Interviewer: The target is a DUF1273 family protein from Candidatus Faecivivens, and the sequence may be one domain of it.
Target sequence: MPAPFDQSRKARSACFTGHRPRMLTNCRLDDLRLDLHIAIQEAVDAGYQYFYCGMAMGSDIIAGELVLALREQFPEIKLICVAPFDAQTDGWPEEWRQRYYRLRDAADEKVSLMPVRFSEGYLVRNRYMVDHSSLLIGVYNGTPWGGTAYTVRYARSQGLKIRLITPAAYRK
Starting binder, a 72-residue minibinder: QLSGNWTLAEFEATYLTRVAGFKQGIRDARAAGDRDSERLLRRALRNLKKAFRRYAREQGSPERLAFLRRVN

Here is the predicted structure of the unmutated complex.
């Protein structure tokens, strides 16, 4: 490890971004979990302690679940769940709603950024997580539009370290 | 602290912080020539302000509404 930082919490914080289940239909989930596990373990080994998760269906929830599993071995790491508003799960399939609440209930910190829903709430949430982090771990297929693409561009503009995982279905 | 009920001070500080962040993001996007991000951020700022006003009305809070009038 490099010399320890006597820095703010941001310097030891990572955040997740990534595709919803629809964009992952051609992806083996075991491969995605392994790639995420490796990326999270690399971050833990490098001294990251705080992991911000937006709890979106798909790669976000998978990443958060992996942080919880790793927390059993590395109790100093913390999961911070950030929702854009209180009613994030309205209309979700039941499997994903159950995983969401299990994740949130097990988290070390829970934040809901707005008491009312509005269409750009996910943008507010993504910017919040990036602003609190120095590493972005992203599951990203390279598509230039959408929330994941914006979050990757924003993190780059803010000088975060970027660790991208390309789902196996999109590798050449 | 979890969300749900902001004190008046938390409401004011959160509003100012988020508005300033979006305004800075708009300036940065413009300087970078990133017109798509600039449009997205301008729309997000408008809707963020509306969301704060809606919350203030739902709370029945003349103090929050007065604050929003002062900073517009």
């Amino acid at each position: 490890m490099p010399a320890p930082f006597d820095q703010s919490r941001k310097a030891r914080s990572a955040c997740f971004t990534g595709h919803r289940p629809r964009m992952l239909t051609n992806c083996r989930l075991d491969d995605l979990r392994l790639d995420l596990h490796i990326a999270i373990q690399e971050a833990v080994d490098a001294g990251y302690q705080y992991f911000y998760c937006g709890m979106a269906m798909g790669s976000d929830i998978i990443a958060g679940e992996l942080v919880l599993a790793l927390r059993e071995q590395f109790p100093e790491i913390k999961l911070i769940c950030v929702a854009p508003f209180d009613a994030q799960t309205d209309g979700w399939p039941e499997e994903w709603r159950q995983r969401y609440y299990r994740l949130r209930d097990a988290a070390d910190e829970k934040v809901s950024l707005m008491p009312v829903r509005f269409s750009e709430g996910y943008l507010v949430r993504n910017r919040y997580m990036v602003d609190h982090s120095s590493l972005l771990i992203g599951v990203y297929n390279g598509t230039p539009w959408g929330g994941t693409a914006y979050t990757v561009r924003y993190a780059r503009s803010q000088g975060l370290k970027i660790r991208l995982i390309t789902p196996a279905a999109y590798r050449k | 602290q979890l969300s749900g009920n902001w004190t008046l001070a938390e409401f004011e500080a959160t509003y100012l912080t988020r508005v300033a962040g979006f305004k800075q993001g708009i300036r940065d996007a413009r300087a970078a020539g990133d017109r798509d991000s600039e449009r997205l951020l301008r729309r997000a700022l408008r809707n963020l302000k509306k969301a704060f006003r809606r919350y203030a009305r739902e709370q029945g809070s003349p103090e929050r509404l007065a604050f929003l009038r002062r900073v517009n």
The structures here are computed models, and the verdicts on which design is better come from predicted interfaces, not measured affinities. The first mutation is T17I, in the binder's first helix. In terms of predicted binding, is it an improvement or a regression over the starting design?

Designer: Thr17 has no steady contact with the target. The prediction is neither; T17I performs on par, and the starting design stays the best so far. Ile17 has no steady contact either. Swapping a small polar side chain for a greasy one probably matters little here because the position sits outside the working interface.

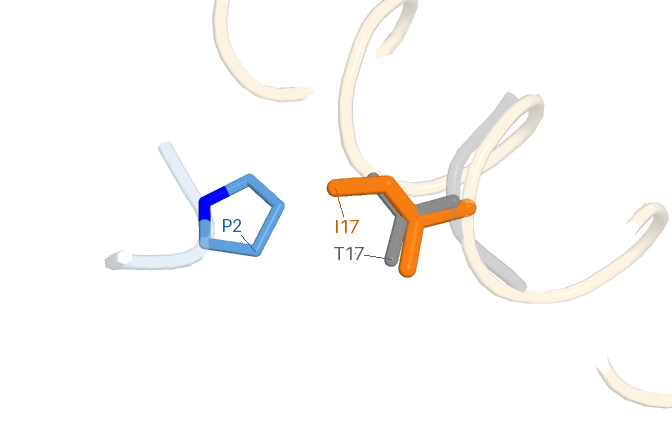
T17I in close-up, with the target's Pro2 in blue, the old side chain in gray and the new one in orange. Each close-up shows one of several predicted models, with close polar atoms joined by dashes; the text follows the consensus of the predictions, so the two can differ.

Interviewer: The next design pairs L41W with R54V, both in the binder's second helix. Is that bad news for the predicted binding?

Designer: Before the change, Leu41 packs against the target's Arg127, and the side chain of Arg54 hydrogen-bonds to the backbone of the target's Arg117. Yes, it's bad news: the pair is predicted to be far worse, and it is not carried forward. The model no longer places the binder reliably, so there are no new contacts to read. Valine cannot make arginine's hydrogen bond, and tryptophan is much bulkier than leucine. Either could be to blame, and the pair doesn't separate them.

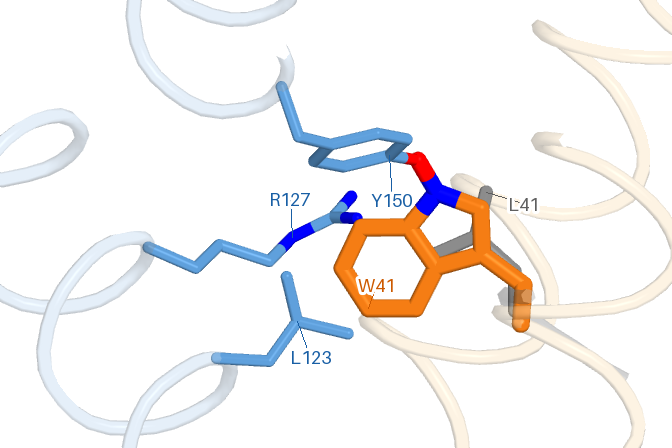
L41W in close-up, with the target's Leu123, Arg127 and Tyr150.

Interviewer: Now R43K, also in the second helix. Does this variant still hold onto the target as well as before?

Designer: Arg43 packs against the target's Glu120 and forms a salt bridge with it. The prediction is yes, just as well, so the starting design remains the best so far. Lys43 keeps both the packing and the salt bridge. The likely reason is simple: lysine is also long and positively charged, which is what a partner for glutamate needs.

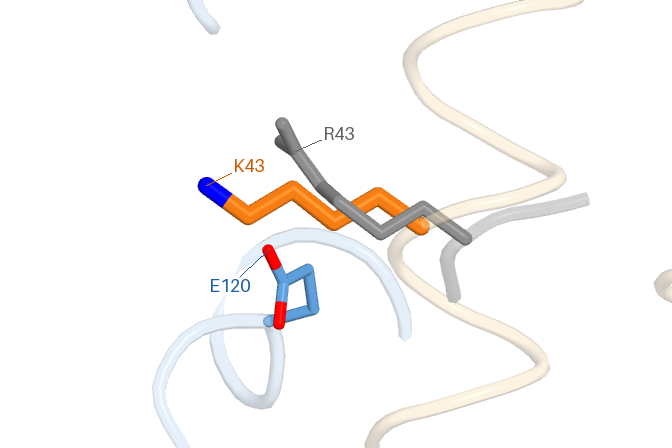
R43K in close-up, with the target's Glu120.

Interviewer: Position 41 comes up again, as L41Y together with Y55M. Is this design predicted to bind more tightly than the best so far?

Designer: Leu41 packs on the target's Arg127, and Tyr55, further along the same helix, packs on the target's Pro115. No, the prediction is that it binds far less tightly, and the pair is dropped. Again the model gives no trustworthy placement, so the new contacts are unknown. Both changes replace a side chain that was packed against the target, and the loss can't be assigned to one of them. It is worth noting, though, that this is the second failed pair with a large aromatic at 41.

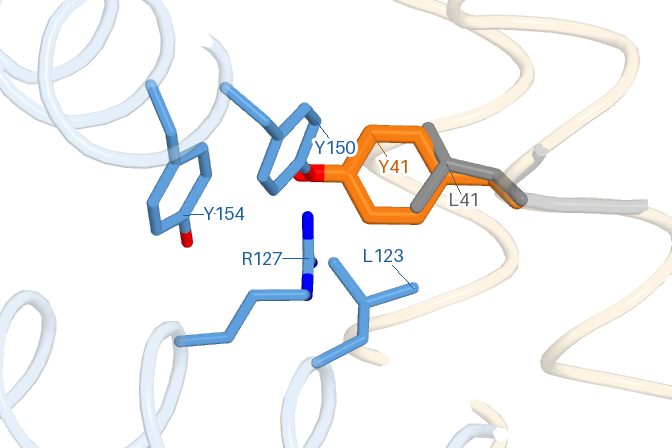
L41Y in close-up, laid onto the earlier design's pose, with the target's Leu123, Arg127, Tyr150 and Tyr154.

Interviewer: One position back, L40M. An improvement or a regression?

Designer: Leu40 packs between the target's Leu123 and Tyr150. Neither, by the prediction: the variant is on par, and the best design stays as it was. Met40 packs on the same two residues. Leucine and methionine are both hydrophobic and similar in size, which probably explains the tie. Arg43 loses its packing on the target's Glu120, with no visible cost in the prediction.

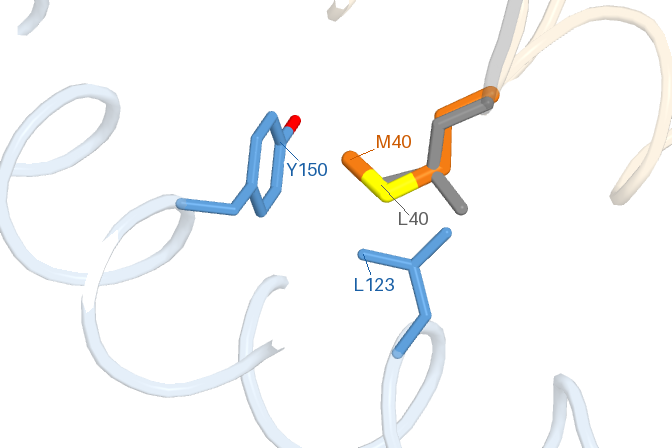
L40M in close-up, with the target's Leu123 and Tyr150.

Interviewer: Back to the first helix for G21Q. Is it bad news for the predicted binding?

Designer: Gly21 has no side chain to offer, but its backbone hydrogen-bonds to the target's Arg127. No, it's good news: the design is predicted to be better, and G21Q is carried forward as the new best so far. The contacts at position 21 don't explain this, since the backbone hydrogen bond goes and Gln21 only grazes Arg127. Elsewhere the picture is mixed. The binder's Trp6, Asn47 and Phe52 gain packing on the target's Leu113, Phe118 and Pro115, while Arg18 and Arg43 lose some. Those gains may contribute, but that is a guess.

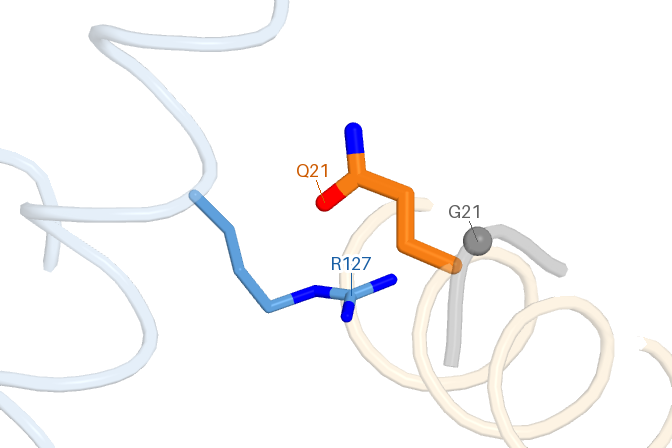
G21Q in close-up, with the target's Arg127.

Interviewer: With Gln21 in place, the next design adds E10F and F22W, both in the first helix. Does it still hold on as well as before?

Designer: Glu10 has no steady contact with the target, and Phe22 packs on the target's Val124. The prediction is no, it holds on less well, so neither mutation is kept. Oddly, Trp22 touches more than Phe22 did, packing on Leu123, Val124 and Arg127, while Phe10 still finds nothing steady. The contacts therefore don't explain the decline. A larger aromatic gaining neighbours is no guarantee of a better interface.

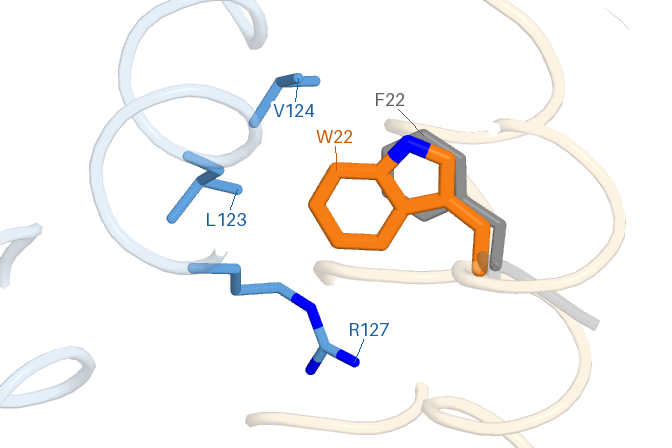
F22W in close-up, with the target's Leu123, Val124 and Arg127.

Interviewer: Then two larger side chains in the second helix, L40F and A51W. Is this design predicted to bind more tightly than the best so far?

Designer: Leu40 packs on the target's Leu123 and Tyr150, and Ala51 packs on its Phe118. No, the prediction is less tightly, and the best design is unchanged. Phe40 now also reaches the target's Gly146 and Gly147, and Trp51 adds Arg117. But the whole binder shifts, and the salt bridge between the binder's Arg43 and the target's Glu120 is lost. The added bulk may be what pushes the binder out of place, though the pair doesn't show which residue does it.

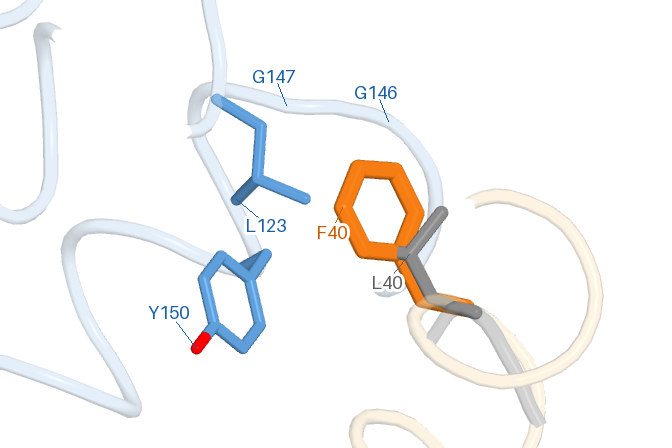
L40F in close-up, with the old binder laid onto the new pose and the target's Leu123, Gly146, Gly147 and Tyr150.

Interviewer: The next pair is R18L in the first helix and A44L in the second. An improvement or a regression?

Designer: The side chain of Arg18 hydrogen-bonds to the backbone of the target's Leu113, and Ala44 packs on the target's Glu120. A regression, and a large one by the prediction, so both are discarded. Leu18 only brushes Met114 and Val124, while Leu44 keeps Glu120 and adds Leu123. Leucine cannot form the hydrogen bond that arginine made, which may be part of the loss, but the change at 44 came along with it and could matter as well.

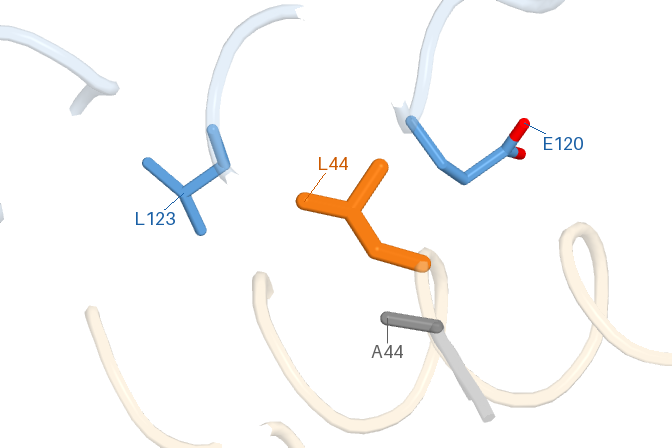
A44L in close-up, with the target's Glu120 and Leu123.

Interviewer: D28R reverses a charge near the end of the first helix. Is that bad news for the predicted binding?

Designer: Asp28 has no steady contact with the target. Yes, it's bad news: the variant is predicted to be worse and is set aside. Arg28 makes only a faint contact with the target's Gln158. Elsewhere there are even gains, with Trp6 hydrogen-bonding to the target's Asp86 and Arg18 packing on its Leu113. So the contacts leave this result unexplained, and it shows that a position without contacts is not automatically free to change.

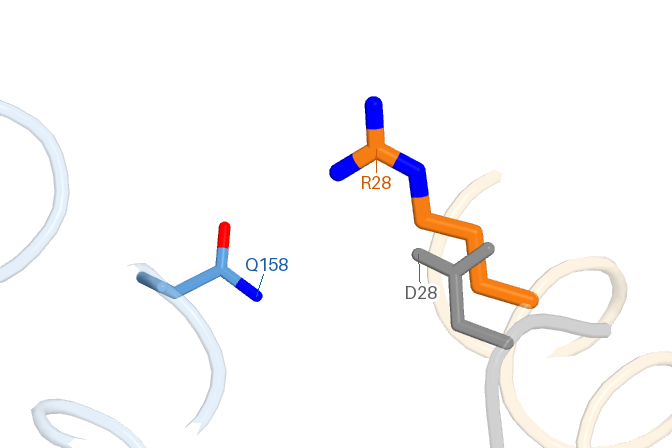
D28R in close-up, with the target's Gln158.

Interviewer: Next come S3Q, in the loop at the binder's start, and Y55V, in the second helix. Does this design still hold on as well as before?

Designer: Ser3 lightly touches the target's Asp86 and Ser112, and Tyr55 packs on its Pro115 and Val116. No, the design is predicted to hold on less well, and it is not adopted. Gln3 packs more firmly on Asp86, but Val55 keeps only Pro115, and the binder's Trp6 loses its packing on Leu113. Valine is much smaller than tyrosine and so covers less of the target, a plausible cause, though the pair leaves it unproven.

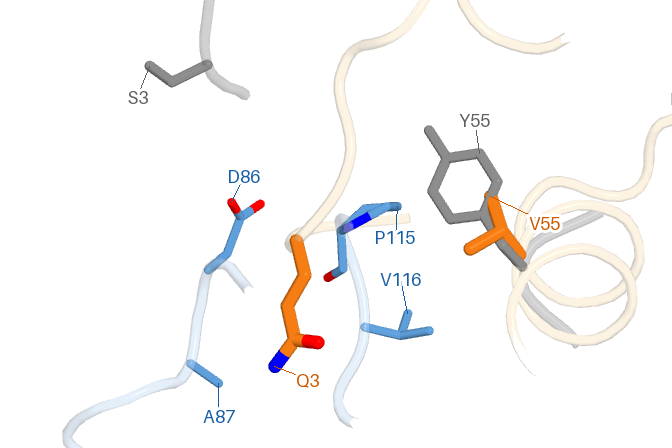
S3Q and Y55V in close-up, with the old binder laid onto the new pose and the target's Asp86, Ala87, Pro115 and Val116.

Interviewer: A13K puts a positive charge in the first helix. Is it predicted to bind more tightly?

Designer: Ala13 has no steady contact with the target. No, just as tightly, according to the prediction, so the best design so far still stands. Lys13 finds no steady partner either. A charged side chain that meets neither a partner nor an obstacle would be expected to change little.

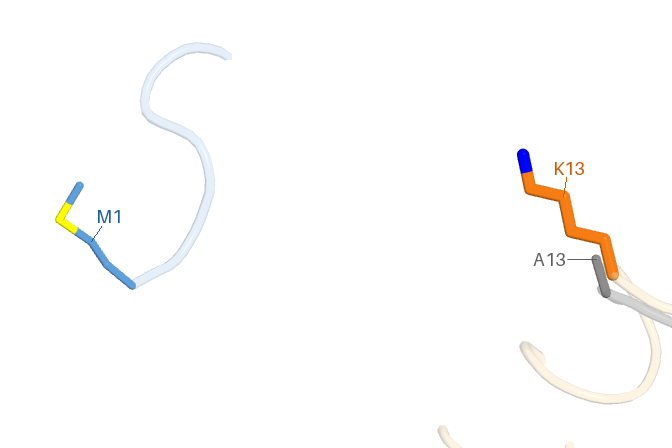
A13K in close-up, with the target's Met1.

Interviewer: Then G25F, in the first helix, with A44M, in the second. An improvement or a regression?

Designer: Gly25 barely meets the target's Arg127, and Ala44 packs on its Glu120. A regression: the pair is predicted to be far worse and goes no further. The binder's placement is no longer reliable, so the new contacts can't be described. Both mutations replace a tiny residue with a much larger one, and crowding is a reasonable suspicion, but the result doesn't say at which position.

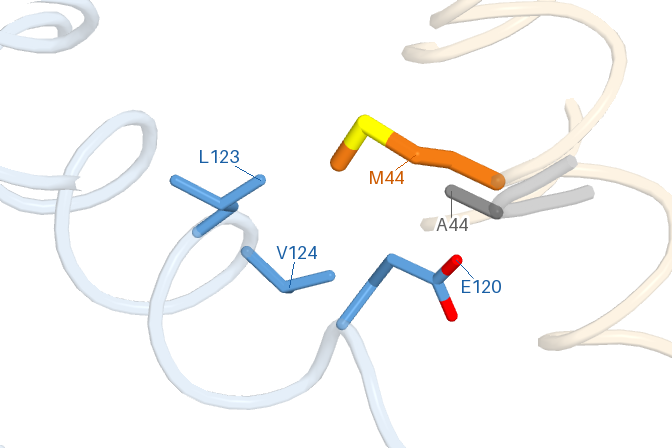
A44M in close-up, with the target's Glu120, Leu123 and Val124.

Interviewer: L48F is a single change in the second helix. Is it bad news for the predicted binding?

Designer: Leu48 packs on the target's Phe118. Yes, it's bad news; the variant is predicted to be worse, and Leu48 stays. Phe48 keeps Phe118 and adds Met114, yet the neighbouring Asn47 loses its packing on Phe118. The larger, rigid ring may disturb its surroundings more than its extra contact repays. Here the loss does belong to one mutation.

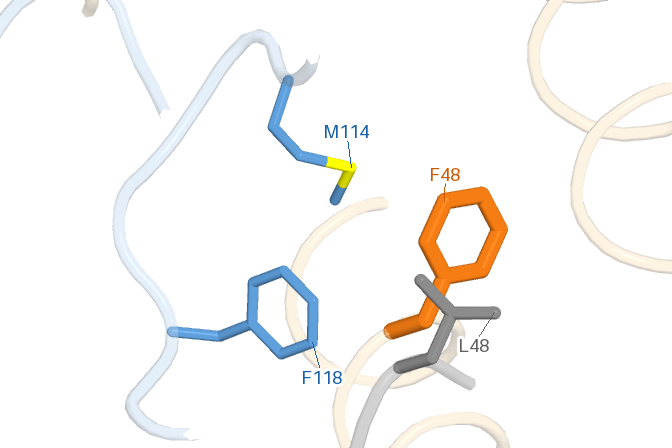
L48F in close-up, with the target's Met114 and Phe118.

Interviewer: Now R18E and Q21K together, both in the first helix. Does this design still hold onto the target as well as before?

Designer: Arg18 hydrogen-bonds through its side chain to the backbone of the target's Leu113, and Gln21 only grazes the target's Arg127. Yes, and even better: the prediction is a large gain, and both mutations are carried forward in the new best design so far. Glu18 forms a salt bridge with Arg127 and packs on Val124. Lys21 forms one with Asp131, despite also sitting close to the like-charged Arg127. The likely reason is that each new charge has an opposite partner on the target. The binder's Asp34, Asp36 and Ser37 also gain contacts with the target's Arg153 and Trp145, while Leu40 loses Tyr150. The two mutations can't be credited separately.

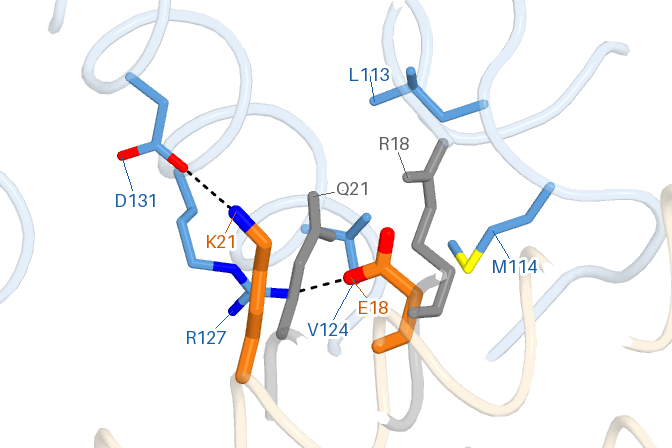
R18E and Q21K in close-up, with the target's Leu113, Met114, Val124, Arg127 and Asp131.

Interviewer: On that new background come N47P and R54Q, both in the second helix. Is this design predicted to bind more tightly?

Designer: Asn47 packs on the target's Phe118 and Glu120 and hydrogen-bonds to Glu120, while the side chain of Arg54 hydrogen-bonds to the backbone of Arg117. No, less tightly by the prediction, so both original residues stay. Pro47 only skims Phe118 and Glu120, Gln54 has no steady contact, and the salt bridge from Arg43 to Glu120 disappears. Proline tends to disrupt a helix, which could account for part of this, but the lost contact at 54 is tangled up with it.

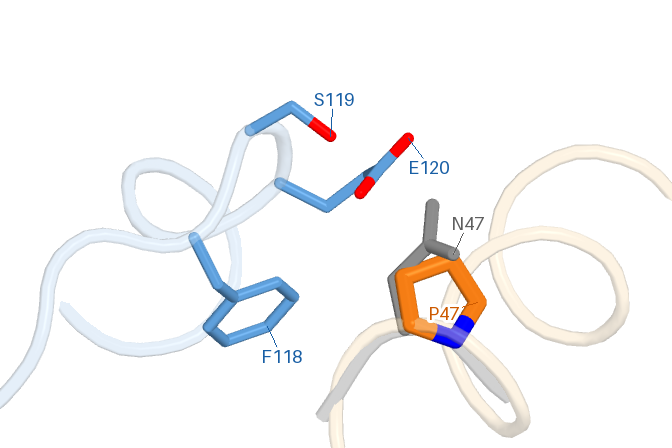
N47P in close-up, with the target's Phe118, Ser119 and Glu120.

Interviewer: The same position again, this time as N47D alone. An improvement or a regression?

Designer: Asn47 has the contacts just described, packing on the target's Phe118 and Glu120 with a hydrogen bond to Glu120. Neither, the prediction says: the variant is on par, and the best design so far is unchanged. Asp47 keeps the packing but loses the hydrogen bond and puts a negative charge near the negative Glu120. Aspartate is close to asparagine in size, so the preserved packing may be what keeps the design level.

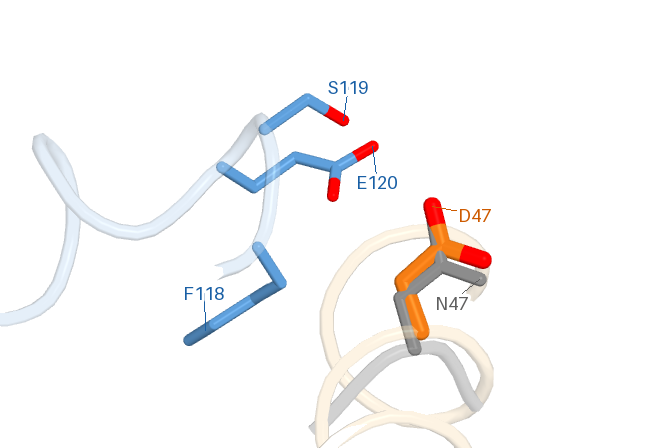
N47D in close-up, with the target's Phe118, Ser119 and Glu120.

Interviewer: And A44Y with L48G, again in the second helix. Is that bad news for the predicted binding?

Designer: Ala44 packs on the target's Glu120 and Leu48 on its Phe118. Yes, it's bad news: the pair is predicted to be far worse and is rejected. The model offers no dependable placement, so the new contacts stay unknown. One mutation adds bulk where the residue was small, and the other removes the side chain that covered Phe118. Either could hurt, and the pair doesn't tell them apart.

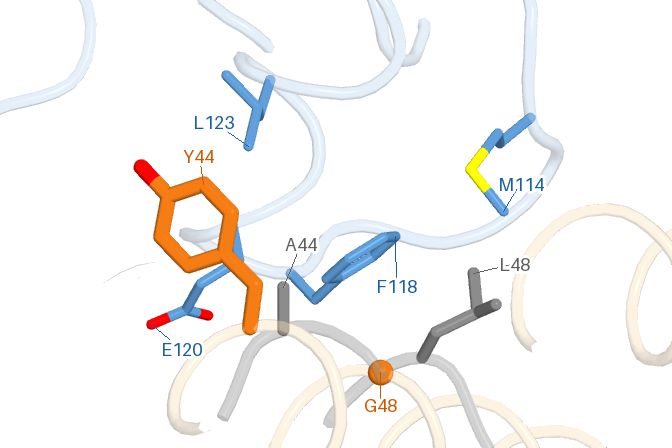
A44Y and L48G in close-up, with the target's Met114, Phe118, Glu120 and Leu123.

Interviewer: Which design is the overall best, then?

Designer: The one carrying R18E and G21K relative to the start, with position 21 having passed through glutamine on the way. It is predicted to be far better than the starting design.
Final binder sequence: QLSGNWTLAEFEATYLTEVAKFKQGIRDARAAGDRDSERLLRRALRNLKKAFRRYAREQGSPERLAFLRRVN

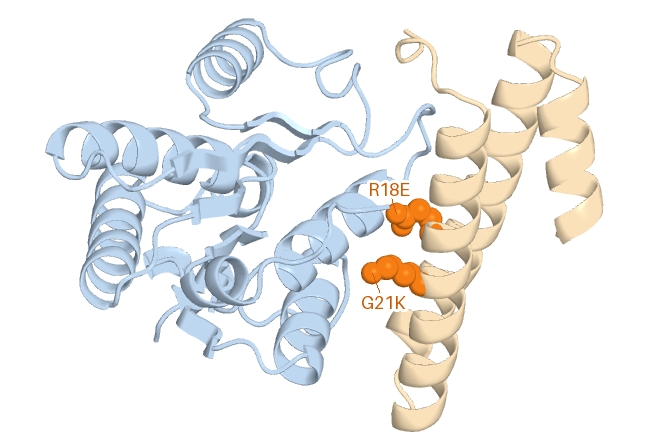
The whole final complex, with the target in pale blue, the binder in pale orange and the side chains that differ from the start as orange spheres.

Interviewer: What does this target want from a binder?

Designer: The predictions favor charges matched to the target's own. In the first helix, that means a negative side chain at 18 facing the target's Arg127 and a positive one at 21 facing Asp131, though those two are only proven as a pair. In the second helix, position 43 should be long and positive to meet Glu120; arginine and lysine do equally well.

Between the charges, the predictions favor hydrophobic side chains of moderate size. Position 40 accepts leucine or methionine, and position 48 prefers leucine to phenylalanine, against the target's Phe118. Leu41 is best left alone, since both pairs with an aromatic there fail badly. Ala44 looks the same: leucine, methionine and tyrosine all appear in pairs that are far worse, but never alone. Keeping Tyr55 against Pro115 and Val116, and Arg54 for the backbone of Arg117, is also the cautious choice. Position 47 tolerates asparagine or aspartate, while proline is suspect.

What to avoid is bulk added just because it reaches more of the target. Several larger side chains gain contacts here and the designs still get worse. Positions that touch nothing, such as 13 and 17, can tolerate change, but D28R is a warning against assuming they all do.